# Fitting a minibinder to the helical face of an Hpt domain

The site on this Hpt domain protein from Acaryochloris posed a mixed chemical problem. Leucines and aromatic rings lay among histidines and acidic side chains, so a binder had to cover oily surface without leaving polar groups stranded away from water.

Target: MNSWPSITPISIDRTLLHEYSDGDRNFEQELLHLFVDDTQQHLANLKAAISDQNFDIATREAHHIKGASAHVGAVAMFAIAAEIETLIKQKSTSPSLPLLSQLETAYQDVIGMTEQWDQESTTLS

Starting minibinder, 66 residues: SKYKEIRRDFLKFKRAIVREFSKNNEDEKLEKADEIYEELLEKYGDRGSAEFLRDVLKARVRKMAQ

Predicted starting complex, target first:
């Protein structure tokens, strides 16, 4: 059996997010929006740091994204950011570039899910 | 497992702040978020997680004031 290579982890593990929010739907949405806003700048910083071979900044930014992803249940982003952090600590920027692209894609998936949740939560009230 | 421990502690602190909503003003709750940041950072040494969790708590406090 090949690995399950196409279970691209879904953007957010909803069980983890729900446990974190104590079932507060408004808090889940708030948490996702804060994550999206927070991660936008850190992802940009990570990309720039990798490009500049600034390993200290790249490690710090990857570590931040990893931690934030863990708390919102963004399992794919967590795993990818963790691997990027490991490679950057070894000063291996070239192997990190495909992972950076995957991280960007996973981030866009989270943005899309967050927007979909906003639409589903909007009421006539 | 370090992630699970940090998350469990954060949930405990979040519940404590929610229970204190009627007892403390906004400034006191924001200061509590900074105290939680320092406790998480000291205990786990994970600056990224601690900073993010502090910002989540502060956003929650500010939203409740609306």
């Amino acid at each position: 059996m090949n690995s399950w290579p196409s279970i691209t982890p879904i953007s957010i593990d909803r069980t983890l997010l729900h446990e974190y929010s104590d079932g507060d739907r408004n808090f889940e949405q708030e948490l996702l929006h804060l994550f999206v806003d927070d991660t936008q700048q850190h992802l940009a910083n990570l990309k720039a740091a990798i490009s500049d071979q600034n390993f200290d900044i790249a490690t710090r930014e990857a570590h931040h994204i990893k931690g934030a992803s863990a708390h919102v249940g963004a399992v794919a982003m967590f795993a990818i950011a963790a691997e990027i952090e490991t490679l950057i600590k070894q000063k291996s920027t070239s192997p990190s570039l495909p992972l950076l692209s995957q991280l960007e894609t996973a981030y866009q998936d989270v943005i899309g899910m967050t927007e979909q949740w906003d639409q589903e939560s909007t009421t006539l009230s | 497992s370090k992630y699970k421990e940090i998350r469990r502690d954060f949930l405990k602190f979040k519940r404590a702040i929610v229970r204190e909503f009627s007892k403390n003003n906004e400034d006191e709750k924001l200061e509590k978020a900074d105290e939680i940041y320092e406790e998480l950072l000291e205990k786990y040494g994970d600056r990224g997680s601690a900073e993010f969790l502090r910002d989540v708590l502060k956003a929650r406090v500010r939203k409740m004031a609306q």

All structures and changes in binding were computed, and none was measured. Each mutant was made from and compared with the parent, the best design at that point.

## Helices 1 and 3 and the loop before helix 3

Phe52Leu shrank a side chain in binder helix 3. Its original contacts were unknown, because the starting design had no reliable placement on the target. Predicted binding went down. The mutant could not be placed either, leaving the cause open.

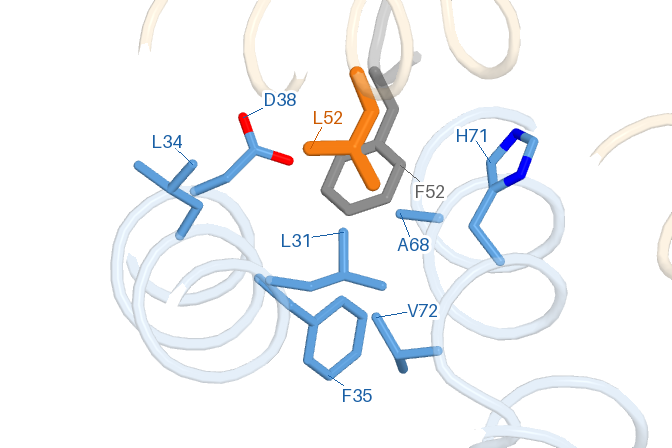
Phe52Leu, with the old side chain in gray, the new one in orange and target residues, including Leu31, Phe35 and His71, in blue. Throughout, dashed lines are the polar contacts of just the one model drawn; a bond that most other predictions lack is treated as absent in the text.

Phe10Glu replaced a helix 1 ring, also without known partners, with an acid. In a word, the prediction was neutral. The binding geometry remained uncertain, and the parent was kept.

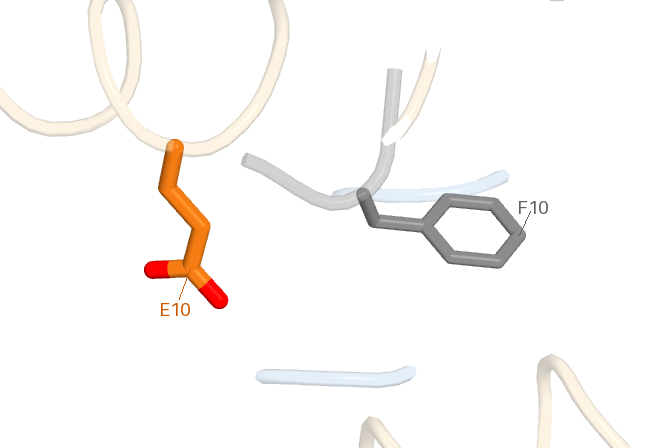
Phe10Glu, with the old binder laid onto the new pose and no target residue near enough to draw.

Asp46Gln removed the charge from a binder loop residue whose contacts were likewise undefined. The modelled complex held together less tightly than the parent's. No trustworthy structure emerged to explain why.

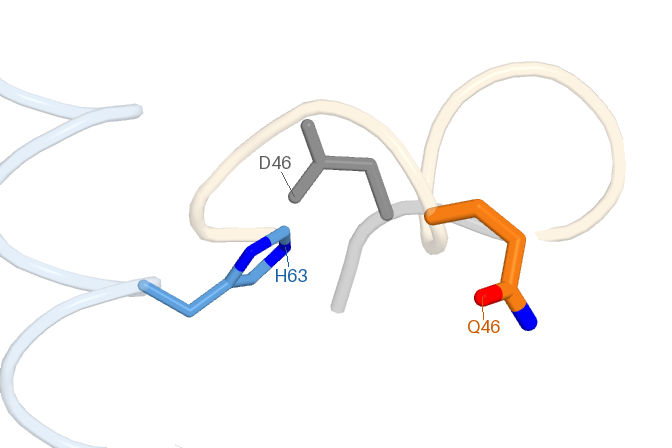
Asp46Gln beside target His63.

Phe10Ala cut the unplaced helix 1 ring back to a methyl group. All told, this mutant was predicted to bind about as well as the parent. It still lacked a dependable orientation and was not kept.

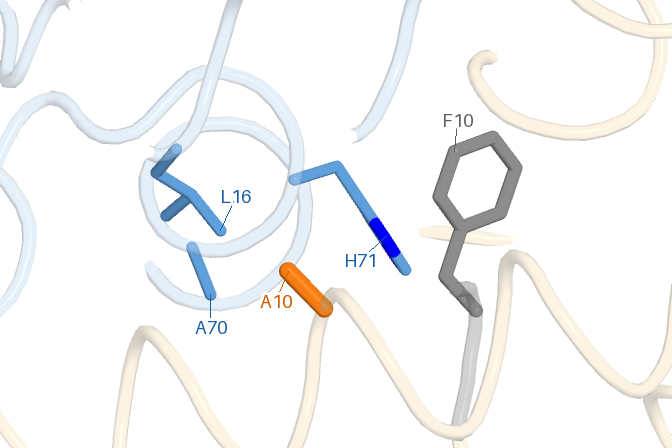
Phe10Ala, with the old binder laid onto the new pose near target Leu16, Ala70 and His71.

Arg7Gly + Arg15Met removed two positive charges from helix 1, neither with an established partner. The result was a far tighter predicted binder, which became the parent. The complex now had a defined geometry, with binder Gly7 grazing target His71 and Met15 making no lasting contact. Removing a bulky arginine may have let the helix settle, but this pair alone could not assign the credit.

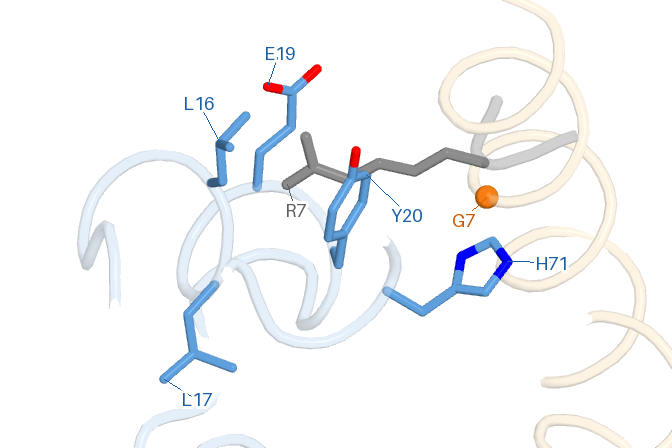
Arg7Gly near target Leu16, Glu19, Tyr20 and His71.

## The polar rim

Lys4His changed a binder lysine that brushed target Glu19. Predicted binding fell. His4 had no persistent target contact, and the shorter, mostly neutral ring may have given up a weak attraction to the acid.

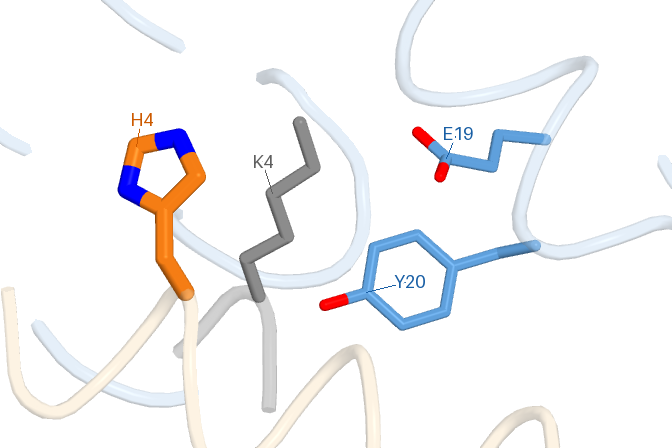
Lys4His near target Glu19 and Tyr20.

Lys63Arg kept the charge of a helix 3 residue lightly touching target Glu30. The predicted verdict was much worse. The mutant could no longer be placed reliably. Arginine's broad, flat end group may have fitted poorly, though so light an original contact did not explain so large a loss.

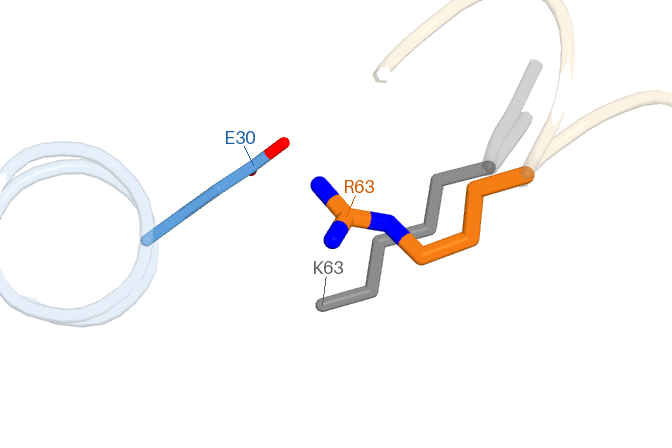
Lys63Arg, laid onto the parent's pose beside target Glu30.

Lys4Arg + Asp46Gln altered both the binder lysine near target Glu19 and the loop aspartate, which in this parent hydrogen-bonded to target His63. The complex was predicted to be far looser than the parent's, and its geometry became uncertain. A disturbed His63 bond was plausible, since Asp46Gln had also hurt the starting design, but Arg4 could have contributed.

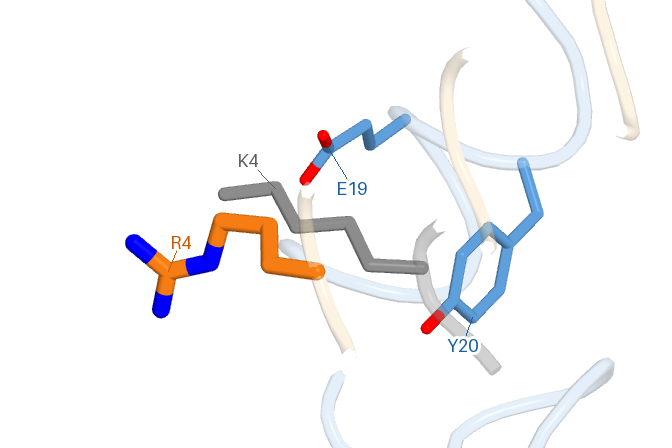
Lys4Arg, laid onto the parent's pose near target Glu19 and Tyr20.

Met15Arg restored the original binder residue where methionine had found no regular partner. Overall, this mutant was predicted to bind more strongly, and it became the parent. Arg15 formed a salt bridge with Asp22 in a target loop, the likely source of the gain. Only Arg7Gly now separated the parent from the start, which identified it as the useful half of the earlier pair.

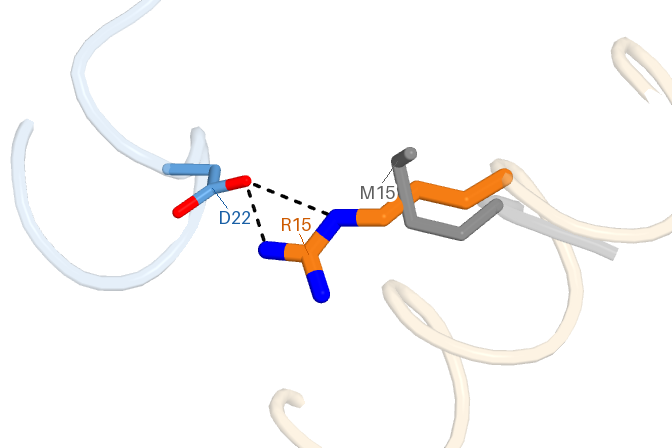
Met15Arg beside target Asp22.

## The aromatic contacts and the start of helix 3

Tyr3Met + Phe52Leu removed two binder rings. Tyr3 had rested against target Ala70, His71 and Phe78, while Phe52 had nestled among target Leu31, Phe35, Asp38, Ala68, His71 and Val72. The pair gave a far looser predicted binder, with no credible placement. Both replacements were hydrophobic, suggesting that ring size and shape mattered, although their shares of the loss could not be separated.

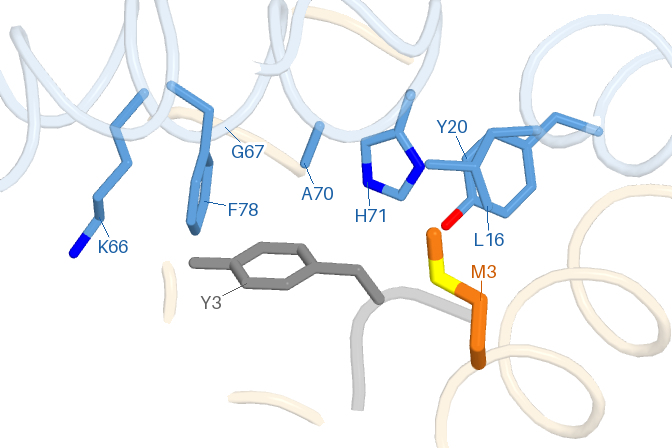
Tyr3Met, laid onto the parent's pose near target Tyr20, Ala70, His71 and Phe78.

Gly48Leu added a branched side chain near the start of helix 3, where the glycine backbone hydrogen-bonded to target His63. Computed binding dropped sharply, and the complex lost its defined arrangement. Leucine probably blocked the close approach that a backbone hydrogen bond requires.

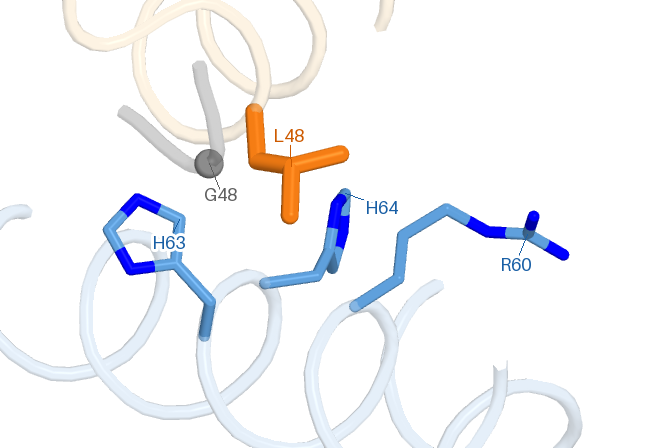
Gly48Leu near target Arg60, His63 and His64.

## Helix 2, behind the interface

Lys29Leu made a helix 2 residue with no sustained target contact hydrophobic. In short, the prediction was far better, and this mutant became the parent. Leu29 also stayed off the target, but binder Lys63 gained a salt bridge with target Glu30. Leucine may have steadied the binder's helical bundle, though the contacts offered no direct explanation.

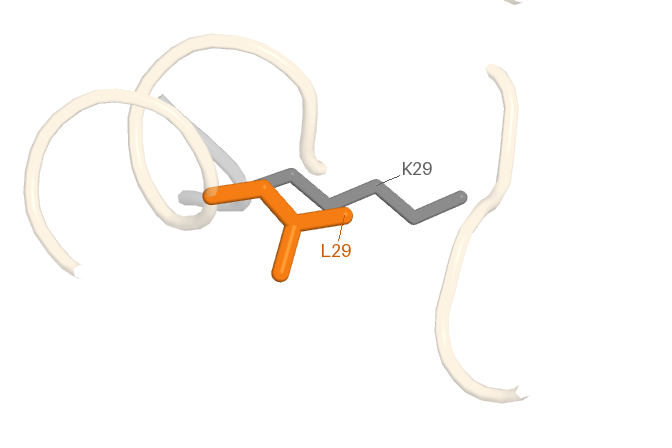
Lys29Leu, with no target residue near enough to draw.

## Around target His71, Phe27 and Tyr20

Ser49Asp put a charge on a helix 3 residue that lay against target His71 and hydrogen-bonded to it. The modelled complex was much less tight than the parent's. Asp49 kept the hydrogen bond but lost the packing. The backbones of binder Arg47 and Gly48 lost their bonds to target His63, Arg47 came near the like-charged target Arg60, and binder Leu11 left target Asp22. The larger, charged group seemed to have shifted the whole binder.

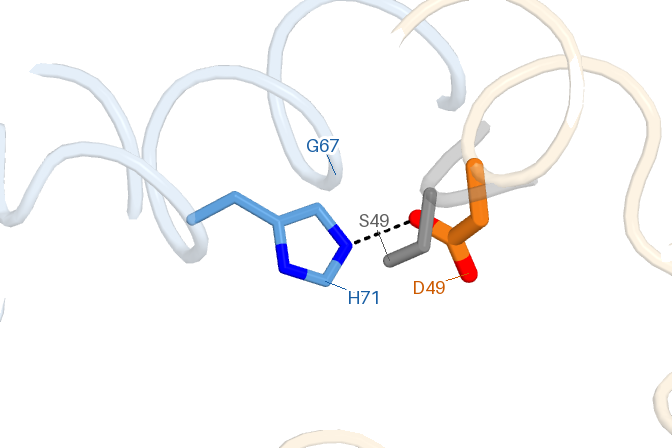
Ser49Asp beside target Gly67 and His71.

Lys14Tyr replaced a helix 1 lysine that leaned on target Phe27. On balance, the mutant was predicted to bind more weakly. Tyr14 kept that contact and added a hydrogen bond to target Glu30. However, binder Leu11 moved from target Tyr20 and Asp22 to Phe27, and binder Val56 lost its hold on Phe27. The rearrangement apparently cost more than the new bond supplied.

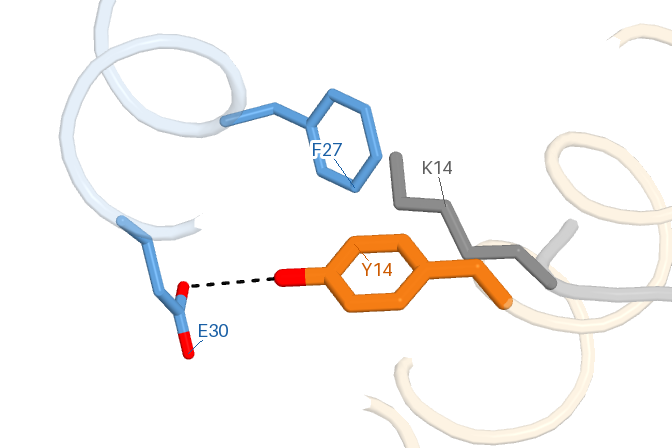
Lys14Tyr beside target Phe27 and Glu30.

Phe10Gln + Ala59Ser made two binder residues polar: Phe10 had met target Phe27, and Ala59 had met target Leu34. The resulting binder was expected to be far looser than the parent. Gln10 lay against target His71 and hydrogen-bonded to it, while Ser59 had no stable partner. Binder Tyr3, Phe52 and Val56 lost contact with target His71, Leu31 and Phe27, respectively. Weakened hydrophobic packing was the likely cause, but neither substitution was isolated. The earlier neutral changes at position 10 had come in a design with no defined interface, so they did not clear Gln10.

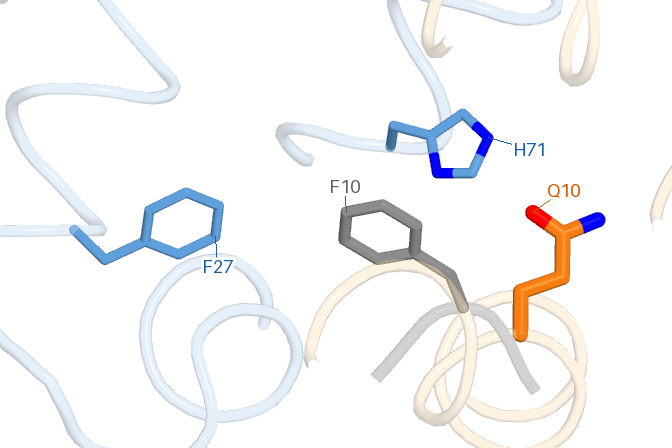
Phe10Gln near target Phe27 and His71.

Lys4Tyr placed a ring where the binder lysine skimmed target Glu19 and Tyr20. Predicted binding stayed about level, and the parent was kept. Tyr4 made the same glancing contacts. Positive charge therefore seemed dispensable here, and histidine's earlier loss may instead have reflected its shorter reach.

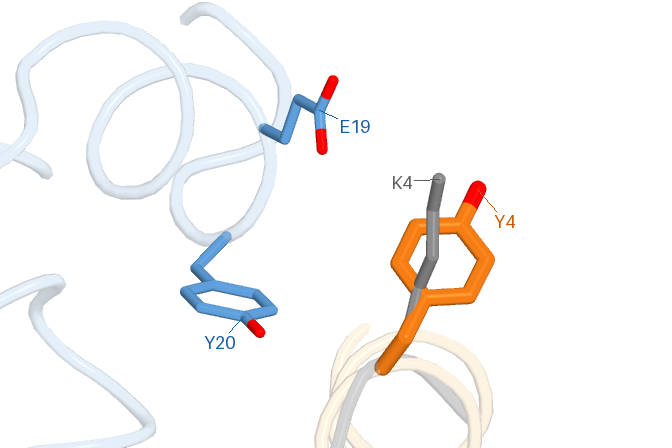
Lys4Tyr near target Glu19 and Tyr20.

## The interface as a whole

The best design overall carried Arg7Gly + Lys29Leu. It was predicted to bind far better than the start, with a confidently modelled interface.

Final minibinder: SKYKEIGRDFLKFKRAIVREFSKNNEDELLEKADEIYEELLEKYGDRGSAEFLRDVLKARVRKMAQ

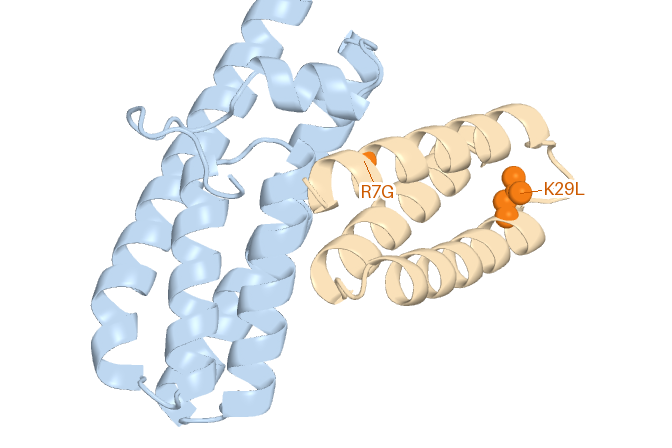
The final complex, with the target in pale blue, the binder in pale orange and the Arg7Gly and Lys29Leu positions as orange spheres.

The predictions favored a hydrophobic center built from binder helices 1 and 3. Aromatic Phe52 sat among target Leu31, Phe35 and His71, Tyr3 reached target Phe78, and Phe10, Val56 and Ala59 covered the target's Phe27 and Leu34 patch. Where the chains came close, small binder residues were preferred: Gly7 and Ser49 by target His71, and Gly48 by target His63.

At the rim, the favored design paired binder Arg15 with target Asp22, and binder Arg60 and Lys63 with target Glu30. The binder's acidic Asp46 and Glu51 hydrogen-bonded to target His63 and His64, respectively, although positions 51, 56 and 60 were never varied. Away from the interface, leucine was preferred to lysine at binder position 29.

The predictions argued against adding bulk at the close approaches, trading central rings for aliphatic chains, or making the hydrophobic patch polar. They also warned against treating arginine as interchangeable with Lys63, and against gaining a hydrogen bond at the expense of the surrounding packing.